# A minibinder for a bacterial DUF2442 domain-containing protein

The target is a DUF2442 domain-containing protein from bacteria.

Target sequence: MFYPRIKDVKPLKDYTLIVAFDNGQIKKYDMRPLIAMPPFDILKDPLLFSMARVEAGGYGISWSDELDLSEYELWEHGELIANADAPPEG

Starting binder sequence: SRREEFRRLVREAEPDLTEAQLEAIVDFFMGAEEIILIGDVKRYLRSRGVPPPSDEALFRIRHTYHELLASQ

Folding the sequences together gives this model.
Amino acid sequence: MFYPRIKDVKPLKDYTLIVAFDNGQIKKYDMRPLIAMPPFDILKDPLLFSMARVEAGGYGISWSDELDLSEYELWEHGELIANADAPPEG
Amino acid sequence: SRREEFRRLVREAEPDLTEAQLEAIVDFFMGAEEIILIGDVKRYLRSRGVPPPSDEALFRIRHTYHELLASQ
């Protein structure tokens, strides 16, 4: 079974990512363990962290051409906080 | 083997890869750990003297890899 792709991401000031998946689930992902170590430690800069965007196709998010996270990581290790089966408004 | 299946899936998904790109990508992913960054793939390819394909292609390839793992 494959896992869902990312529909949207919202970076929060406490280094949490709110991630909406195309299966209607919303998860939060705690970046603090990753930003404690290279290569993600540059994201301690809140301006850089706030620049998170979903890559085309929903196969991940990126902050730069050097820093990204897969939809797999966000799905596998994210914490479910909501389940919205309706398609996103758009 | 997993390597052969992944190679086939990557070539199917990204038919325009050069053989050097395909081999280097497969080499990288077969030794990959839990978190895979596209930036690490690009650094690896450059270290092999291989120009990386587009970021979009690499994101699809990583997704393909994770789908293969999930199917096992």

All structures and binding effects described here are computed predictions, not laboratory measurements.

## Helix 4 and its neighbours

What happens when the first trial pairs Lys42→Tyr in the binder's helix 3 with Phe59→Val in helix 4?

The modelled interaction gets weaker, so the starting design remains the baseline. Originally, Lys42 hydrogen-bonds to the backbone of target Asp65, while Phe59 rests against target Glu55, Tyr59 and Asp68. The variant cannot be placed reliably on the target, and neither mutation can be blamed alone.

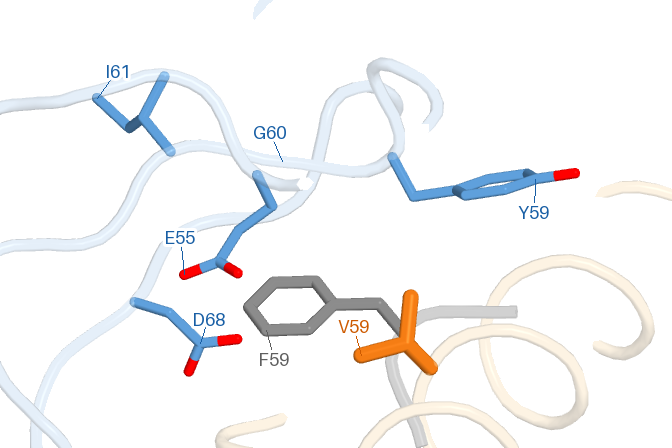
Phe59→Val near target Glu55, Tyr59 and Asp68, with the old side chain gray, the new one orange and target residues blue. The close-ups each come from a single predicted structure, whose polar contacts are dashed; the discussion ignores those that don't recur across predictions.

How does the binder fare with His63→Arg in helix 4?

The modelled interaction strengthens, and this variant becomes the baseline. Histidine lies against target Tyr3 and Tyr59 and hydrogen-bonds to Glu71. Arginine keeps both ring contacts, forms a salt bridge with Glu71 and hydrogen-bonds to the Tyr3 backbone. Its long, positively charged side chain seems able to serve both polar partners at once. Elsewhere, binder Ile35 gains contact with target Phe40, while binder Lys42 and Phe59 let go of target Asp65 and Asp68, respectively.

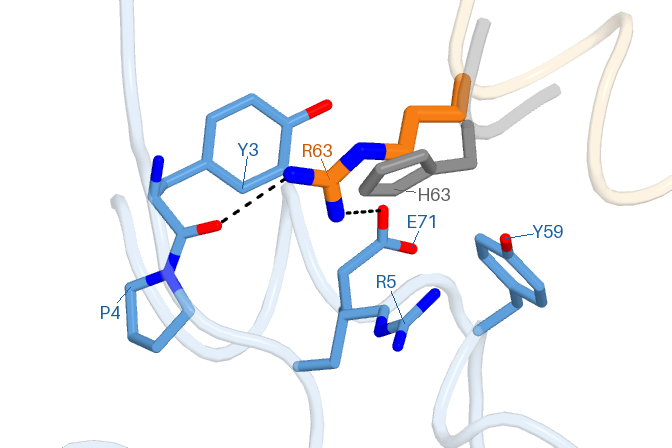
His63→Arg with target Tyr3, Tyr59 and Glu71.

What does Arg62→Tyr do, one position earlier in that helix?

It makes the modelled interaction much weaker. Arg62 forms a salt bridge with target Asp68, hydrogen-bonds to the backbone of target Tyr59 and touches target Ser70. With tyrosine, no dependable binding arrangement emerges. A rigid, neutral ring probably cannot replace that charged network.

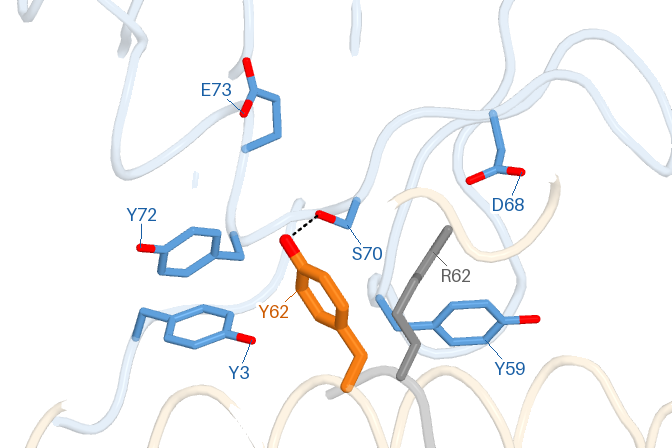
Arg62→Tyr with target Tyr59, Asp68 and Ser70.

Does His66→Met, farther along helix 4, help or hurt?

The modelled interaction weakens. Both side chains lie against target Tyr72, so the local contact does not explain the result. Shifts elsewhere may contribute: binder Ile35 leaves target Phe40, and binder Asp55 approaches the similarly charged target Asp65, although binder Lys42 recovers its hydrogen bond.

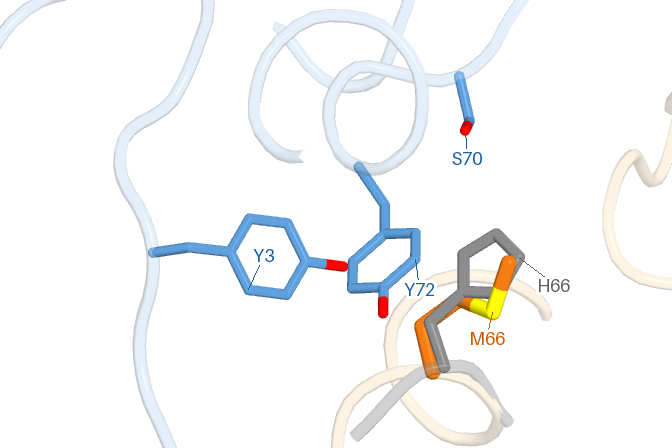
His66→Met with target Tyr3, Ser70 and Tyr72.

What follows from Phe59→Ile in helix 4?

A much weaker modelled interaction results. Phenylalanine spans target Glu55 and Tyr59, whereas isoleucine reaches only Tyr59. Binder Arg60 also loses contact with that tyrosine, and binder Arg62 loses its hydrogen bond to the tyrosine's backbone. The flat phenyl ring may seat this stretch of helix in a way a branched side chain cannot.

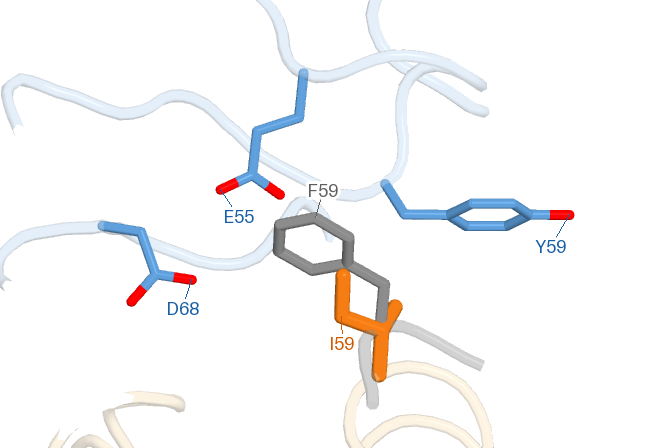
Phe59→Ile with target Glu55, Tyr59 and Asp68.

How does a trial combining Ile35→Met, in the loop before helix 3, with Arg62→Met turn out?

The modelled interaction gets weaker. Met35 preserves isoleucine's contacts with target Leu34, Phe40, Leu69 and Glu73. Met62 still touches target Ser70 but gives up arginine's salt bridge and hydrogen bond, and new contacts from binder Leu37, Gly39 and Lys42 do not compensate. Losing arginine is a plausible cause, though the mutations are not tested separately.

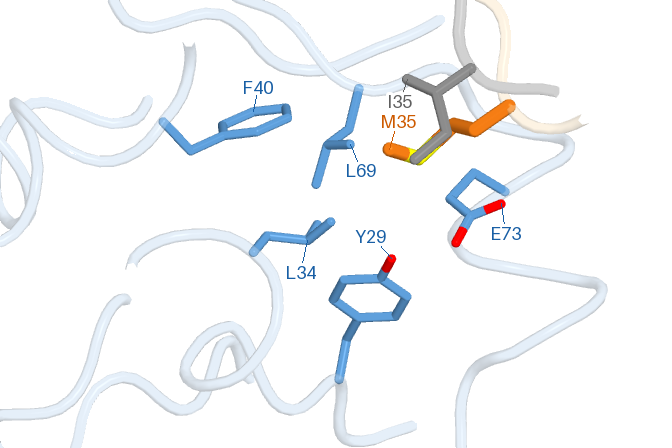
Ile35→Met with target Leu34, Phe40, Leu69 and Glu73.

What is the effect of exchanging positive side chains through Arg63→Lys?

The modelled interaction becomes far weaker. Lysine retains the salt bridge to target Glu71 and the contact with target Tyr59, but neither leans on target Tyr3 nor bonds to its backbone. Binder Asp55 also comes near the negative target Asp65. Charge alone appears insufficient here, and arginine's broad, flat tip probably supplies the hold on Tyr3.

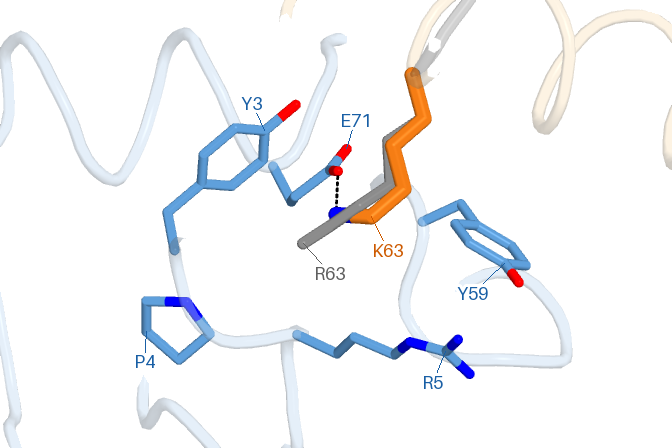
Arg63→Lys with target Tyr3, Tyr59 and Glu71.

What comes of making Arg62→Gln and Glu67→Val together in helix 4?

Together they greatly weaken the modelled interaction. Gln62 only grazes target Ser70, without arginine's bonds to target Asp68 and Tyr59. Glu67 only brushes target Tyr3, and Val67 has no lasting partner. Elsewhere, binder Ile35 and Phe59 lose some packing while Leu37, Gly39 and Lys42 gain contacts. The result fits a need for arginine at 62, but valine's share is unknown.

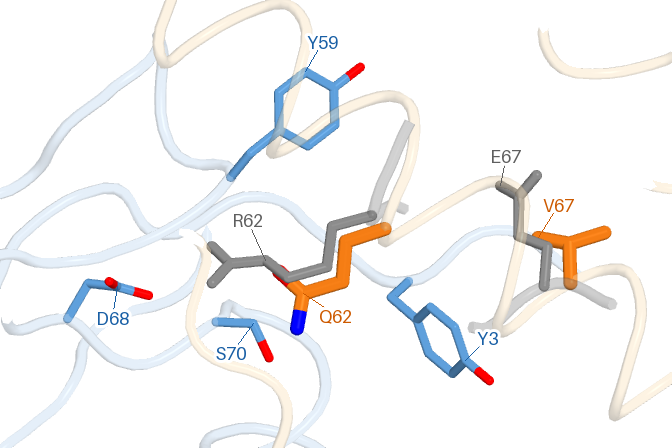
Arg62→Gln and Glu67→Val with target Tyr3, Tyr59, Asp68 and Ser70.

## The loop and helix 3

How does the binder's loop respond to Leu37→Tyr?

The modelled interaction is weaker. Leucine sits against target Phe40, and tyrosine touches target Leu69 as well, while helix 3 gains polar contacts. However, binder Ile35 loses its hold on target Leu34 and Phe40. The larger ring may crowd its neighbour off this hydrophobic patch, at a cost the added contacts do not repay.

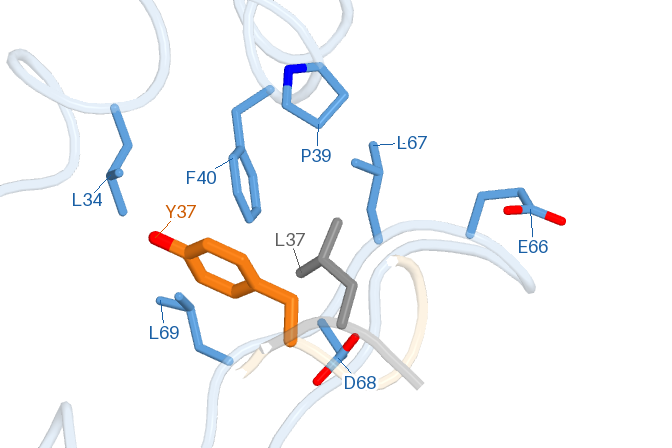
Leu37→Tyr with target Leu34, Phe40 and Leu69.

What if the loop carries Ile35→Thr instead?

This weakens the modelled interaction. Isoleucine nestles among target Leu34, Phe40, Leu69 and Glu73, whereas the smaller, polar threonine offers only a hydrogen bond to Glu73. Binder Glu34 gains contact with target Tyr72, and binder Arg60 leaves target Tyr59. Covering the greasy patch seems worth more than bonding at its edge.

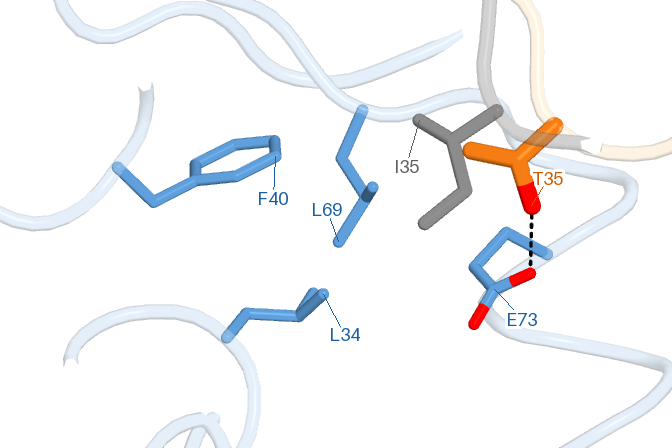
Ile35→Thr with target Leu34, Phe40, Leu69 and Glu73.

How does the same exchange play out in helix 3, as Ile38→Thr?

Here the modelled interaction gets stronger, and Thr38 joins Arg63 in the baseline. Isoleucine touches target Asp68 and makes a backbone hydrogen bond to it. Threonine keeps both and adds a side-chain hydrogen bond, suggesting that a hydroxyl suits this carboxylate better than hydrocarbon does. Binder Glu34 and Glu67 also settle against target Tyr72 and Tyr3, respectively.

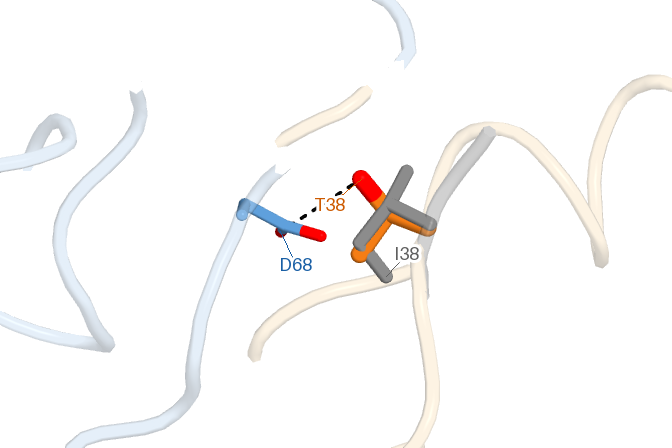
Ile38→Thr with target Asp68.

What does a trial of Ile35→Met in the loop plus Arg43→Pro in helix 3 produce?

It produces a far weaker modelled interaction. In the baseline, Ile35 covers the target's hydrophobic patch and Arg43 forms a salt bridge with target Glu66. The variant has no trustworthy placement to compare. Proline removes the charge and tends to disrupt helices, making it a reasonable suspect, but this trial does not isolate it.

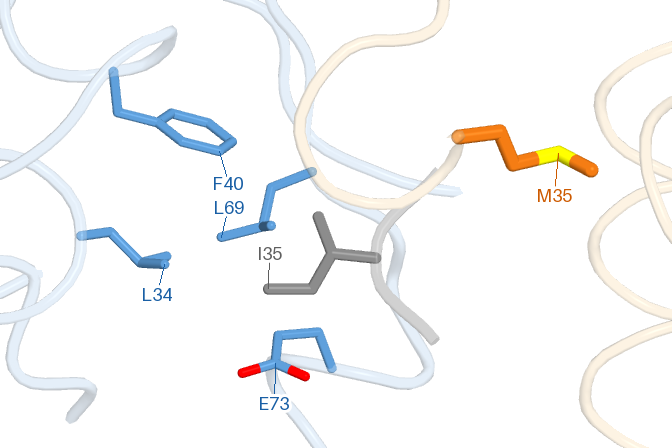
Ile35→Met, with the variant laid onto the earlier design's pose, near target Leu34, Phe40, Leu69 and Glu73.

## Position 59 and the loop

What happens with a larger ring in helix 4, Phe59→Trp?

The modelled interaction loses strength. Tryptophan keeps phenylalanine's contacts with target Glu55 and Tyr59, reaches target Ala56 and adds a hydrogen bond to Glu55. These contacts do not account for the decline, and they show that touching more of the target need not improve a prediction.

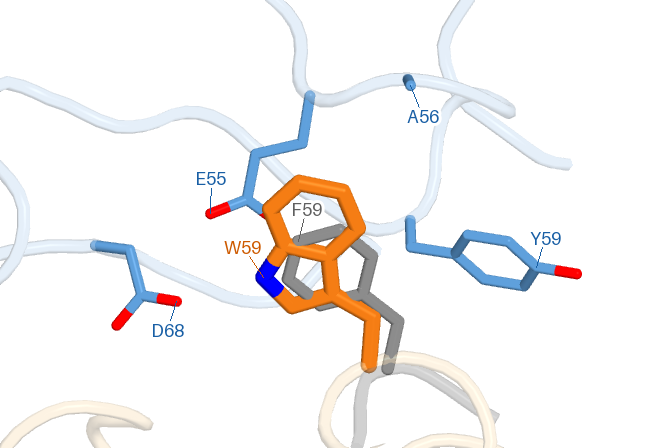
Phe59→Trp with target Glu55, Ala56 and Tyr59.

Does removing a loop charge with Glu34→Met change anything?

Yes, the modelled interaction gets weaker. Binder Glu34 lies against target Tyr72 and hydrogen-bonds to target His77, though it sits near the negative target Glu73. Methionine removes that potential repulsion but makes no persistent contact, which probably costs more than it saves.

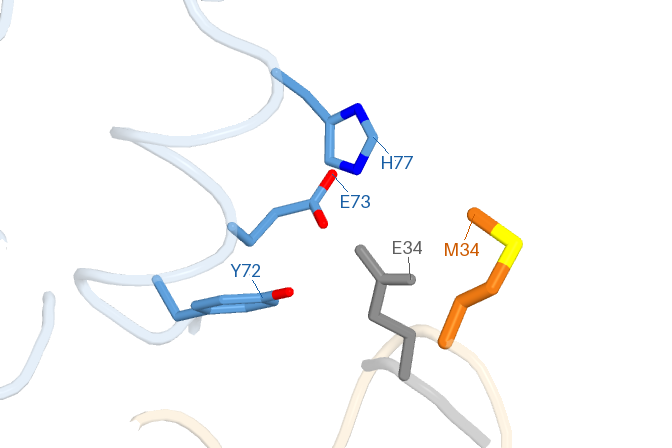
Glu34→Met with target Tyr72, Glu73 and His77.

And what about Glu34→Thr?

The modelled interaction is essentially unchanged, and the baseline keeps Glu34. Threonine stays against target Tyr72 while shedding both the bond to target His77 and the unfavourable approach to target Glu73. Those changes may cancel. Set beside methionine, this suggests that contact with Tyr72 matters more than the charge at this position.

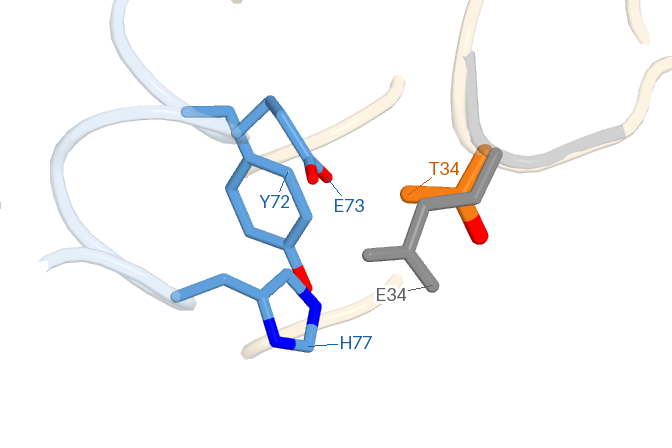
Glu34→Thr with target Tyr72, Glu73 and His77.

How do Ile35→Arg in the loop and Phe59→Tyr in helix 4 perform as a pair?

The modelled interaction weakens sharply. Arg35 forms a salt bridge with target Glu73 and still touches target Leu34 and Leu69, but misses Phe40. The binder's new tyrosine keeps phenylalanine's contacts and adds a hydrogen bond to target Glu55, while binder Leu37 slips off target Pro39. Placing a charge on a hydrophobic patch may be costly, although either mutation could be responsible.

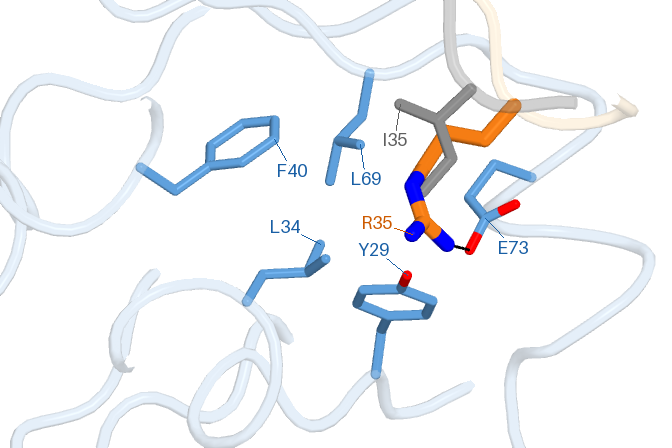
Ile35→Arg with target Leu34, Phe40, Leu69 and Glu73.

What results when Ala13→Val in helix 1 accompanies Glu34→Asp in the loop?

The modelled interaction comes out weaker. Binder position 13 has no stable target contact before or after. Aspartate, perhaps too short, loses glutamate's contacts with target Tyr72 and His77. Elsewhere, binder His66 gains target Tyr3 and binder Leu37 loses target Pro39. This agrees with a role for Tyr72, but an effect of Val13 on the binder's fold cannot be excluded.

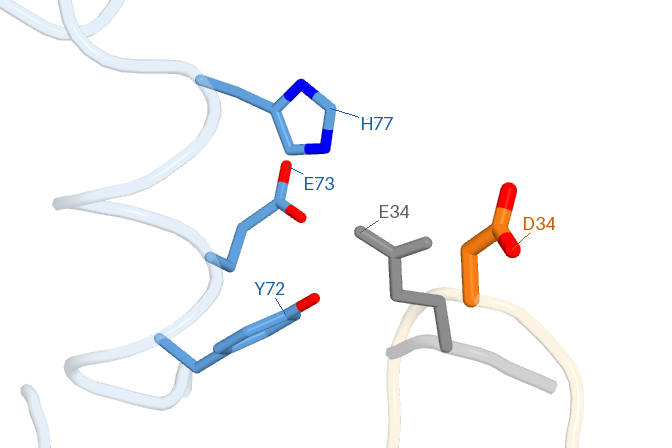
Glu34→Asp with target Tyr72, Glu73 and His77.

## Helices 3 and 4

What do Gly39→Ala and Tyr44→Phe do together in helix 3?

They strengthen the modelled interaction, and both enter the baseline. Glycine only skims target Asp65, whereas alanine rests against target Glu66. Neither aromatic residue at binder position 44 engages the target consistently. Alanine may add packing and steady the helix, and phenylalanine may act within the binder, but the credit cannot be divided.

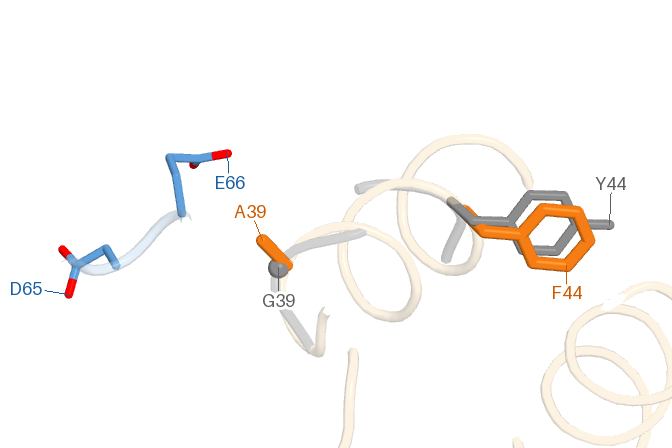
Gly39→Ala and Tyr44→Phe with target Asp65 and Glu66.

Where does a trial of Ala39→Met in helix 3 with Arg63→Gln in helix 4 lead?

It leads to a much weaker modelled interaction. Met39 touches target Asp65 as well as Glu66. Gln63 keeps contact with target Tyr3 and Tyr59 and has a backbone hydrogen bond with Tyr3, but the salt bridge to target Glu71 becomes a hydrogen bond. Binder Thr38 loses its packing against target Asp68, while new contacts appear at target Phe2 and Tyr72. The lost charge, the added bulk or both may be responsible.

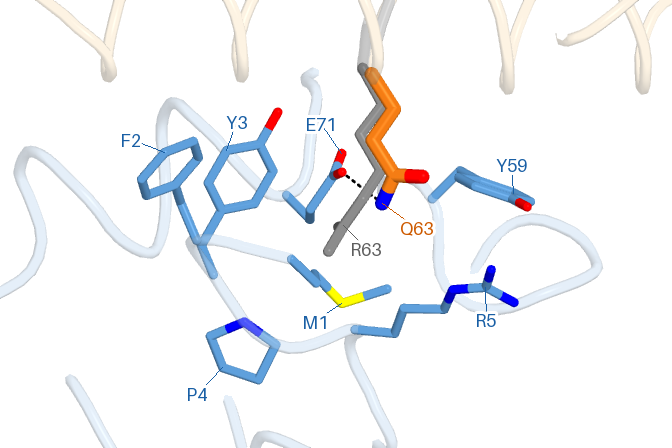
Arg63→Gln with target Tyr3, Tyr59 and Glu71.

## The whole interface

The best design carries His63→Arg, Ile38→Thr, Gly39→Ala and Tyr44→Phe, and its modelled interaction is much stronger than the starting binder's.

Final binder sequence: SRREEFRRLVREAEPDLTEAQLEAIVDFFMGAEEIILTADVKRFLRSRGVPPPSDEALFRIRRTYHELLASQ

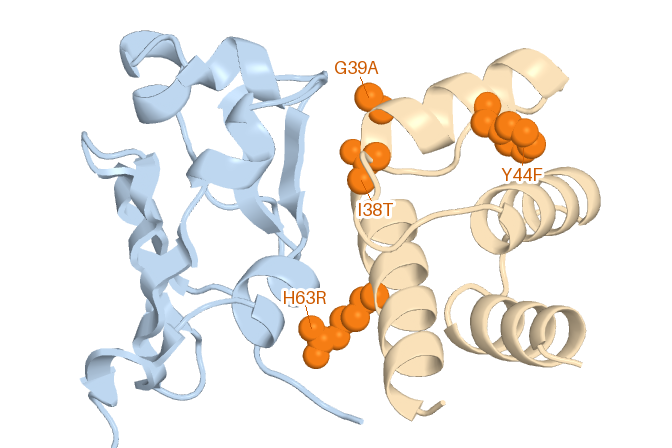
The final complex, with the target pale blue, the binder pale orange and side chains that differ from the start as orange spheres.

On helix 4, the predictions favor arginines that pair with an acidic side chain while bonding to the target's backbone. Binder Arg62 forms salt bridges with target Glu55 and Asp68 and bonds to Tyr59, while binder Arg63 links target Glu71 and Tyr3. Beside them, phenylalanine is preferred at binder position 59 over isoleucine or tryptophan, and histidine at 66 over methionine.

In the loop, they favor medium-sized hydrophobic residues, Ile35 and Leu37, over the patch around target Phe40. Binder position 34 accepts glutamate or threonine, both of which reach target Tyr72. Helix 3 does best with Thr38 bonding to target Asp68, and with Ala39 (favored together with Phe44) and Arg43 facing target Glu66.

The predictions argue against replacing Arg62 or Arg63, putting a polar residue at 35 or enlarging Leu37 to tyrosine. Proline in helix 3 is also suspect. Above all, they discourage gaining new contacts at the expense of the arginine network or the hydrophobic patch.